Engineer: The target is an Hpt domain-containing protein from Rhodobacterales: MMNEQMIPGIGRIRARFLEMLPDRLNELEDFFAEMQEDSLDMEALDQSQGILHKIAGTAGTLGLQELGDMARTCENNIVGLMKNGTPDLEQVFIDLGRFFAIAEEALEDWPVAQAKYA

The starting binder is a nanobody: QVQLQESGGGLVQAGGSLRLSCAASGNIFRVYFWGWYRQAPGKERELVAGITPRNITFYADSVKGRFTISRDNAKNTVYLQMNSLKPEDTAVYYCAVKTPGGDDAGGTTAYWGQGTQVTVSS

Co-folded model of the target and the binder:
Amino acid sequence: MMNEQMIPGIGRIRARFLEMLPDRLNELEDFFAEMQEDSLDMEALDQSQGILHKIAGTAGTLGLQELGDMARTCENNIVGLMKNGTPDLEQVFIDLGRFFAIAEEALEDWPVAQAKYA
Amino acid sequence: QVQLQESGGGLVQAGGSLRLSCAASGNIFRVYFWGWYRQAPGKERELVAGITPRNITFYADSVKGRFTISRDNAKNTVYLQMNSLKPEDTAVYYCAVKTPGGDDAGGTTAYWGQGTQVTVSS
């Protein structure tokens, strides 16, 4: 939901955010590519929650509220997995899938980023 | 809203292979998780393999290295290749997908197939 009285230049900031988003998704994908419940890669989890933390803190102010909210859910899941073993990795994967779907939808709706890569 | 059609189950000797298929139809553009679950008599249903939109895969420890999940987006179909089958793999296998929830904002809805029997004889 966009509020035109938000930060001046917000459209340019949103464009830069969306231009960099594919790289963040690729990093997350790489971190989880071989993750297993019985041998969690704590460094990969820590880096992943850091990526999601930054997205969660930024996306809402750029009018990408759903993306930011889902990033926060995934961040919280990963932190919980690391600290308490809950939620389990299965739930982390499921919610990360939802995050990816929301992120890809945001990229499809933004023609400037897509046009730059076509 | 989503309908799932499973196929490929049956009876097989230990050490054999089967390939399960799950074709999805209906309102499928919002699916964000594809999974194969199984349930043996007297046991809880468990996720066997799952796949995300960016093809990140999850496997239960008991099947890792023997089972492979994959998707064909053009056919809206997910597959489970099951190799080196053991009697312990005997179960009803269910395909499931997850979409954003219909009743709750931000919620999740799961849709399930009717199941296909896999029986592995020793």

Where does it sit?

Analyst: On a helical face, with CDR2 against the target's L25, E29, F32, F93 and F100, and CDR1 and CDR3 near its I94 and R98. Numbering runs sequentially along each chain, without an antibody scheme. All structures and outcomes here are computed predictions about the interface, not measurements.

Engineer: In CDR3, G107 makes a backbone hydrogen bond to the target's R98. What does G107L do?

Analyst: Predicted binding is essentially unchanged, so the starting design remains the baseline. Leucine keeps that bond, which needs no particular side chain.

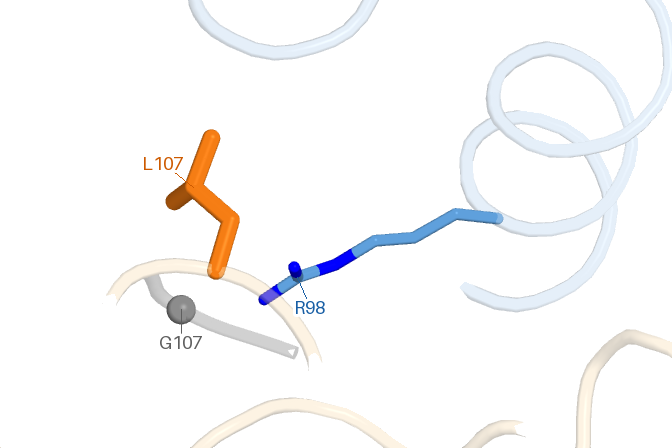
G107L beside the target's R98, with the old side chain gray, the new one orange and target residues blue. Only one of the repeated predictions is pictured each time, with dashes for its possible hydrogen bonds; the description keeps to bonds found in a majority of the models.

Engineer: And Y32N with P53K? CDR1's Y32 rests on the target's G97 and R98, and CDR2's P53 on G97.

Analyst: The calculation strongly disfavors the pair and finds no reliable pose. Losing an aromatic surface or replacing a compact proline with a long, charged chain could each be responsible.

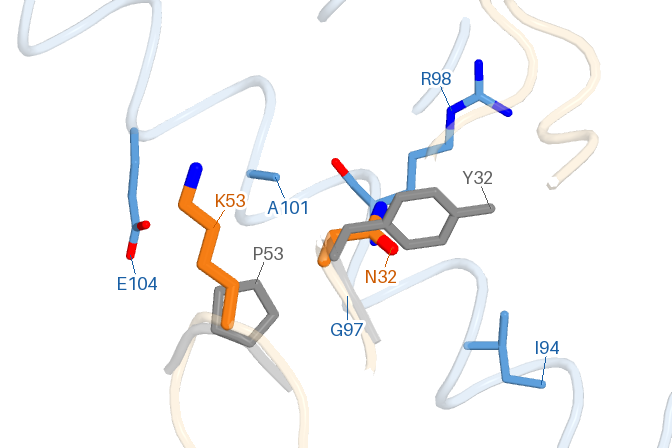
Y32N and P53K laid onto the baseline's pose, near the target's G97, R98 and A101.

Engineer: What about R54S with G106A? CDR2's R54 touches the target's L25, E29 and F100, hydrogen-bonds to N26 and forms salt bridges with E29 and E104. G106's backbone bonds to the target's R98.

Analyst: Predicted affinity decreases sharply, and the placement becomes uncertain. Serine lacks arginine's reach and charge, a plausible cause, though G106A may contribute.

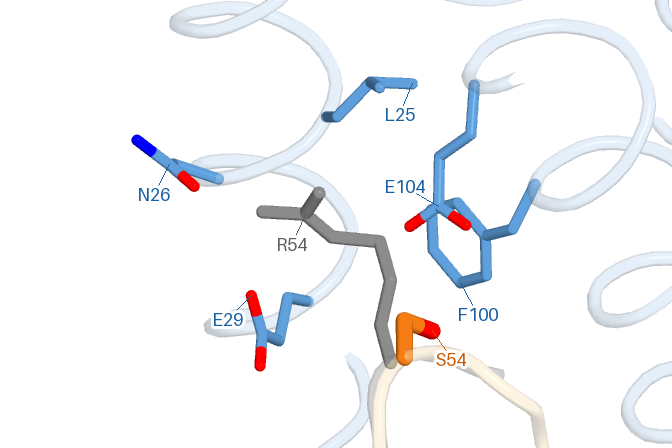
R54S laid onto the baseline's pose, near the target's N26, E29 and E104.

Engineer: Suppose R54Y replaces that arginine, while F58H changes the CDR2 ring lying against the target's L89, E90 and F93?

Analyst: That is predicted to impair binding severely, with no dependable pose. Tyrosine cannot form salt bridges, and histidine is smaller and more polar than phenylalanine, so either might be costly.

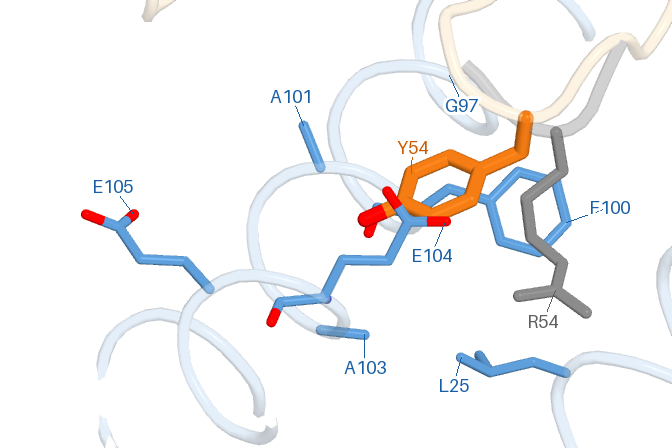
R54Y laid onto the baseline's pose, near the target's L25, F100 and E104.

Engineer: How does Y32F with R54K fare? The binder's tyrosine covers the target's G97 and R98, and its arginine spans E29 and E104.

Analyst: Predicted binding is reduced. The binder's F32 keeps those neighbors and adds I94. K54 retains the target's N26, E29 and F100 but loses L25 and E104. Lysine may bridge the site less well than arginine's broad guanidinium group, although this pair doesn't isolate that.

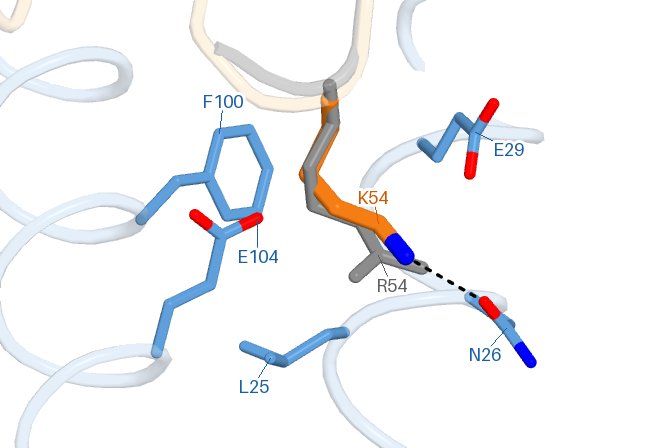
R54K among the target's L25, N26, E29, F100 and E104.

Engineer: And F58S alone, at the binder position facing the target's L89, E90 and F93?

Analyst: Predicted affinity falls steeply, and no convincing pose emerges. This loss belongs to position 58, suggesting that the target's leucine and phenylalanine need a large side chain over them.

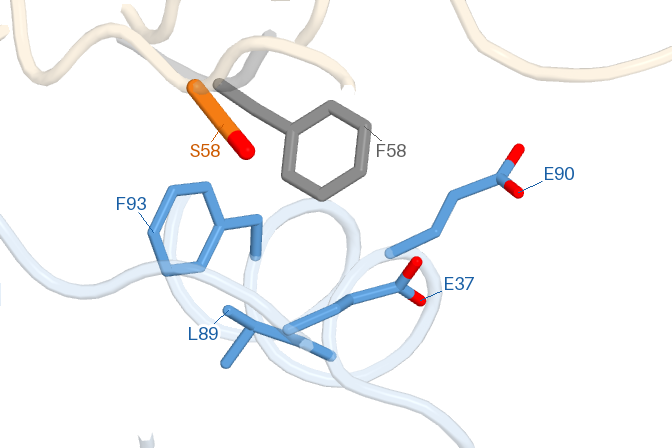
F58S near the target's L89, E90 and F93.

Engineer: CDR2's I56 nestles among the target's E29, F32, F93 and F100. What happens with I56V?

Analyst: It is predicted to improve binding and becomes the baseline. Valine touches the same residues, so the contacts don't explain the gain. Perhaps the shorter hydrophobic side chain fits more easily between the rings.

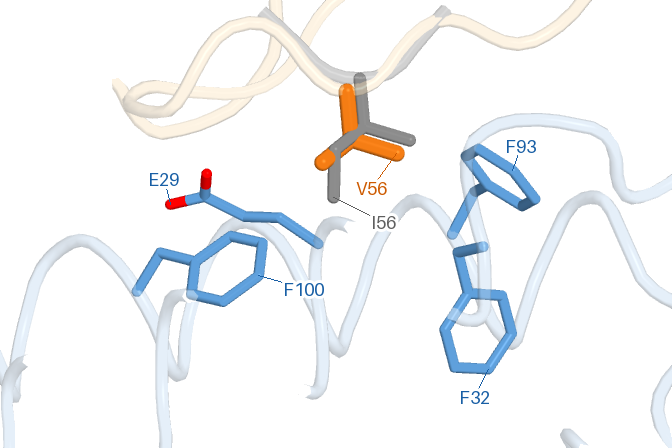
I56V among the target's E29, F32, F93 and F100.

Engineer: What does G107D do, where the binder's backbone meets the target's R98?

Analyst: The calculation sees no real difference, and the baseline stays. The backbone bond persists, but aspartate forms no salt bridge with R98. Nearby opposite charges don't necessarily pair.

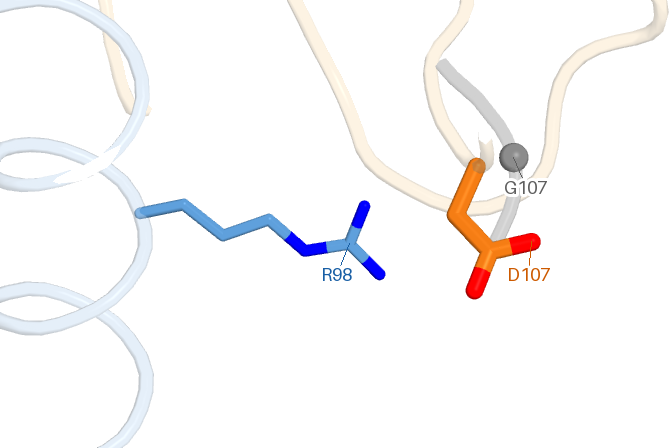
G107D beside the target's R98.

Engineer: What about Y32L with R54Y? The binder's Y32 now touches the target's I94, G97 and R98, while R54 holds its salt bridges to E29 and E104.

Analyst: Predicted binding is greatly reduced, with no trustworthy pose. The design gives up both a flat CDR1 ring and a CDR2 charge, and their costs can't be separated.

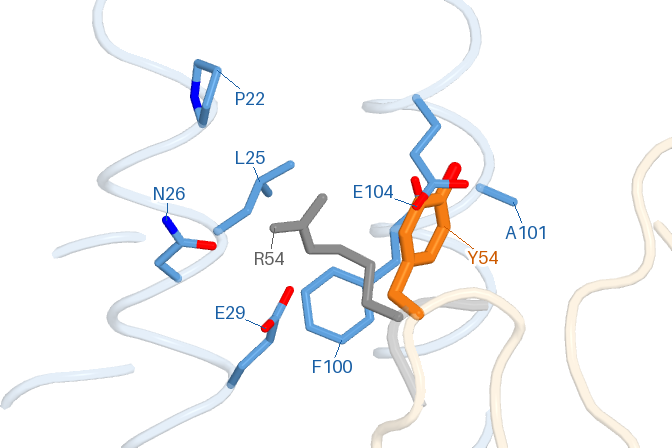
R54Y laid onto the baseline's pose, near the target's N26, E29, F100 and E104.

Engineer: Take Y32F with G107Q, changing that same CDR1 ring and the glycine bonded to the target's R98.

Analyst: Predicted affinity increases, and both mutations enter the baseline. The binder's F32 keeps the tyrosine's contacts, Q107 keeps the backbone bond, and the binder's P100 now leans on R98. CDR3 may settle more closely, but neither mutation can take sole credit. The result also points toward R54K as the liability in the earlier Y32F design.

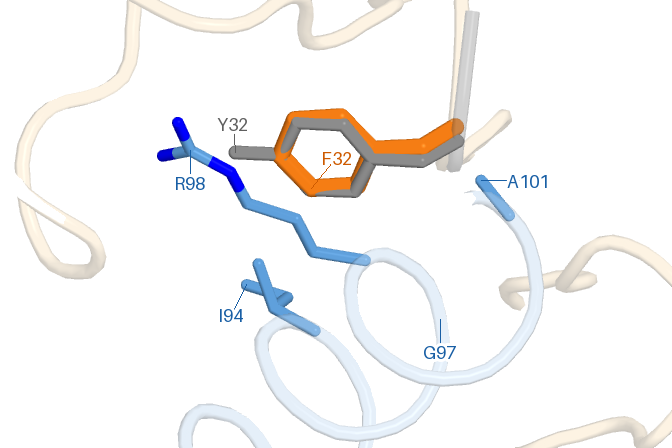
Y32F against the target's I94, G97 and R98.

Engineer: And T52I with F58Y? In CDR2, T52 touches the target's G97, and F58 its L89, E90 and F93.

Analyst: This pair is favored by the calculation and carried forward. I52 reaches the target's F93, L96 and F100 as well as G97, while Y58 preserves the ring's contacts. The binder's F33 gains F93, and R54 packs less against E104 but keeps the salt bridge. Fuller hydrophobic burial by isoleucine is a likely reason, though tyrosine may help too.

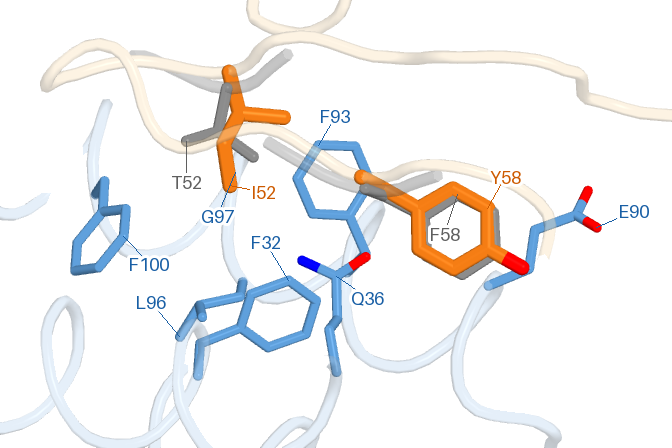
T52I and F58Y near the target's E90, F93, L96, G97 and F100.

Engineer: CDR2's G50 only grazes the target's F93, and CDR3's K98 lies against I94. What do G50M and K98I do?

Analyst: Predicted binding is about the same, so neither is kept. M50 contacts the target's E90 and F93, and I98 still meets I94. The binder's Y37 gains a hydrogen bond to E90, but its F33 loses F93. These gains and losses may cancel.

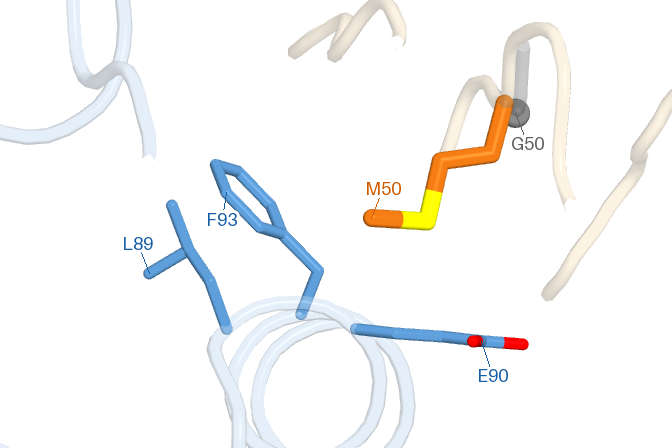
G50M near the target's L89, E90 and F93.

Engineer: How about G50R with G102A? These binder glycines just brush the target's F93 and R98, respectively.

Analyst: They are predicted to impair binding badly. R50 lies on F93, and A102 has no stable contact. The binder's F33, L47 and V56 lose the target's F93, E90 and F100, respectively. Its R30 gains salt bridges to E66 and E105, and Y58 reaches Q36. This suggests a shifted binder whose new contacts don't repay the lost packing.

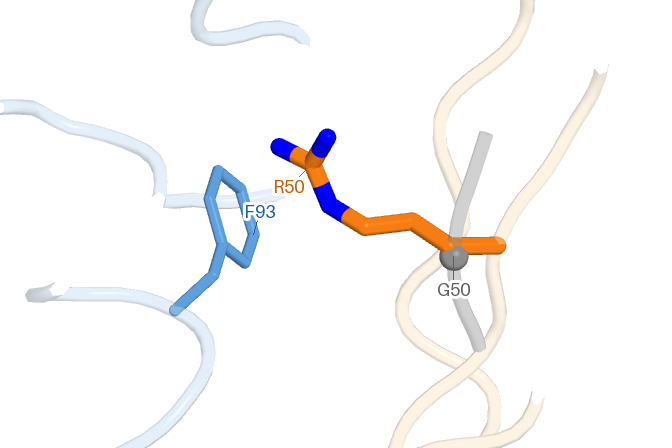
G50R beside the target's F93.

Engineer: CDR3's D104 makes a backbone hydrogen bond to the target's R98. What follows from D104Q?

Analyst: Predicted affinity hardly moves, and the baseline stands. Q104 has no lasting contact, the binder's A105 loses its own bond to R98, and V56 loses the target's F100. The contacts don't explain why this costs so little.

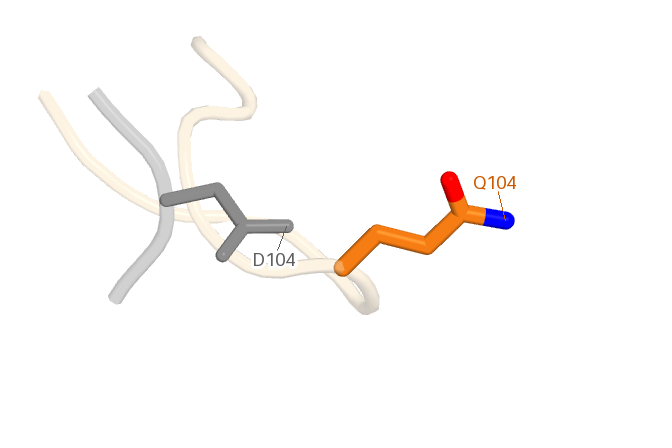
D104Q, with the old binder laid onto the new pose and no target residue close enough to draw.

Engineer: And F33L with V56R? CDR1's F33 covers the target's F93 and I94, while V56 sits among its E29, F32, F93 and F100.

Analyst: The pair is heavily disfavored by the calculation. L33 keeps only I94, and R56 forms a salt bridge with E29 but leaves the aromatic cluster. The binder's I52, Y58 and K98 also lose L96, L89 and I94, respectively. A charge pair seems poor compensation for so much hydrophobic contact.

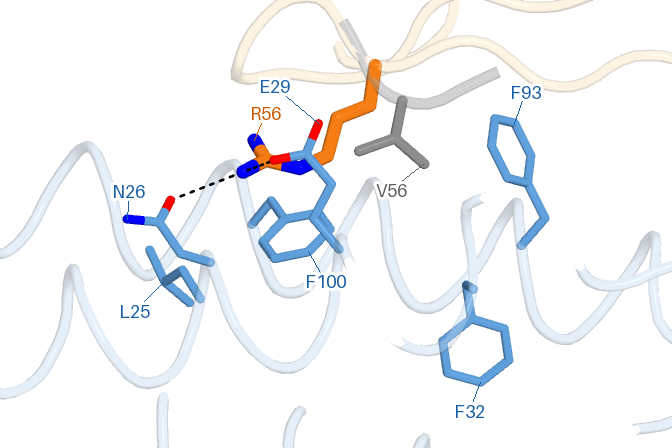
V56R near the target's E29, F32, F93 and F100.

Engineer: What about Y59Q with D104N? The backbone of CDR2's Y59 bonds to the target's Q36, and that of D104 to R98.

Analyst: Predicted binding is effectively unchanged, so the baseline holds. Q59 scarcely reaches Q36, and N104 makes no consistent contact. Both bonds appear to be peripheral.

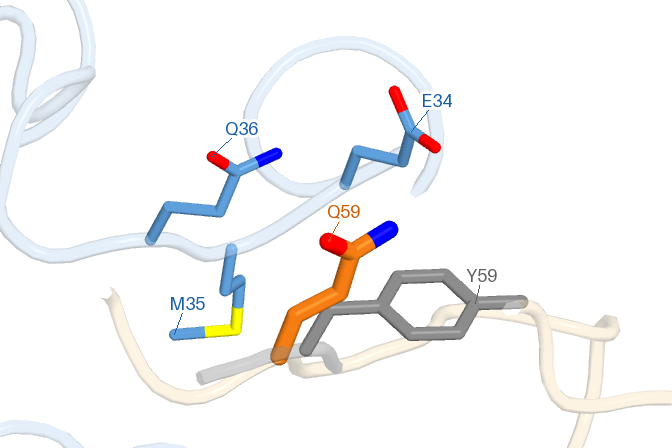
Y59Q near the target's E34, M35 and Q36.

Engineer: Suppose R54N comes with V56R? The binder's R54 pairs with the target's E29 and E104, and V56 touches the neighboring phenylalanines.

Analyst: Predicted affinity drops a long way, and the pose is unresolved. An arginine at 56 evidently doesn't substitute for the one at 54, perhaps because it also puts charge into a hydrophobic spot.

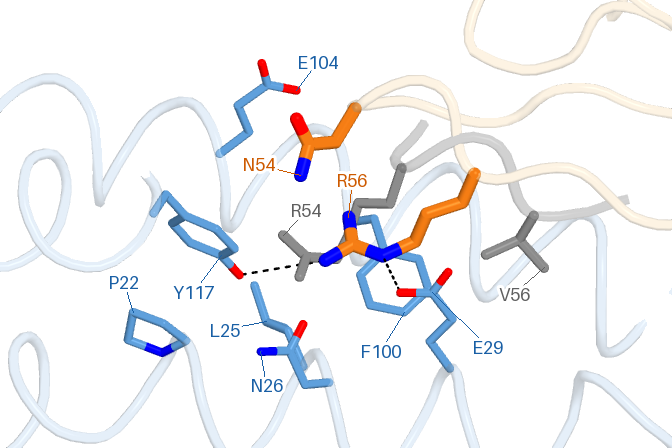
R54N and V56R near the target's N26, E29, F100 and E104.

Engineer: And G50A with P53S? The binder's G50 skims the target's F93, and P53 now rests on G97, F100 and A101.

Analyst: Predicted binding is much reduced. A50 makes no steady contact, while S53 hydrogen-bonds to E29 and keeps F100 but loses G97 and A101. The binder's F33, V56 and A105 lose F93, F100 and R98, respectively. Since the larger methionine was tolerated at 50 alongside K98I, I suspect the loss of proline's shape and rigidity, though it isn't isolated.

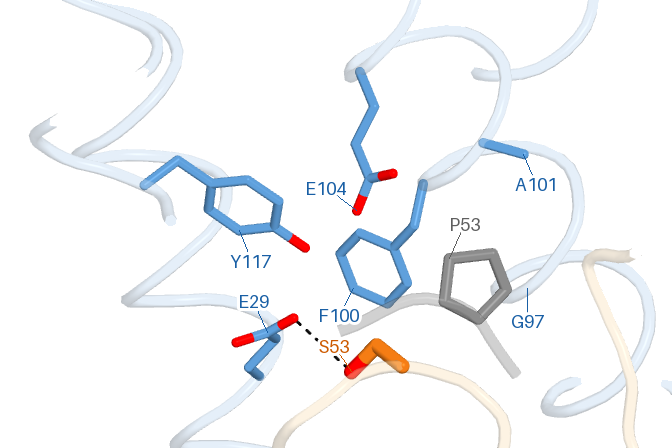
P53S near the target's E29, G97, F100 and A101.

Engineer: Which design comes out best overall?

Analyst: The one carrying Y32F, T52I, I56V, F58Y and G107Q. Its predicted binding is far better than the start's, with a confidently modelled interface: QVQLQESGGGLVQAGGSLRLSCAASGNIFRVFFWGWYRQAPGKERELVAGIIPRNVTYYADSVKGRFTISRDNAKNTVYLQMNSLKPEDTAVYYCAVKTPGGDDAGQTTAYWGQGTQVTVSS

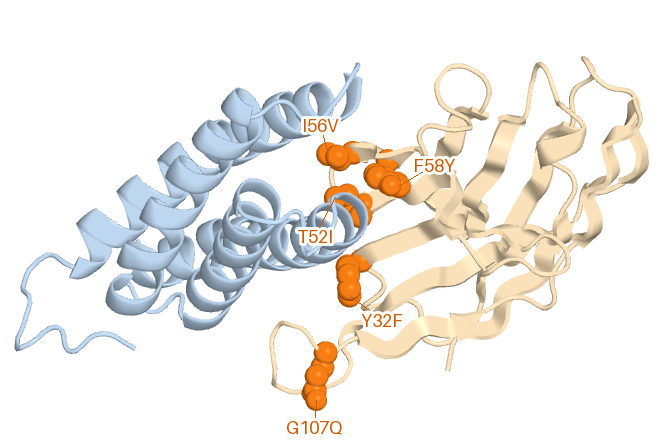
The whole final complex, with the target pale blue, the binder pale orange and side chains that differ from the start as orange spheres.

Engineer: So what does this target want from a binder?

Analyst: The predictions favor hydrophobic cover, mostly from CDR2, over the target's F32, F93, L96, G97 and F100. On the binder, that means isoleucine at 52, proline at 53, a compact valine at 56 and phenylalanine or tyrosine at 58. CDR1 rings at 32 and 33 extend that cover across the target's I94. At the edge, they favor arginine at 54, reaching the target's N26, E29 and E104. Much of this rests on paired mutations, with only 56 and 58 tested alone among these positions.

Binder positions 59, 104 and 107 appear tolerant, since they meet the target through the backbone. The predictions argue against replacing R54, shrinking the aromatic side chains, putting polar residues at 53, or introducing arginine at 50 or 56, even when a new salt bridge appears.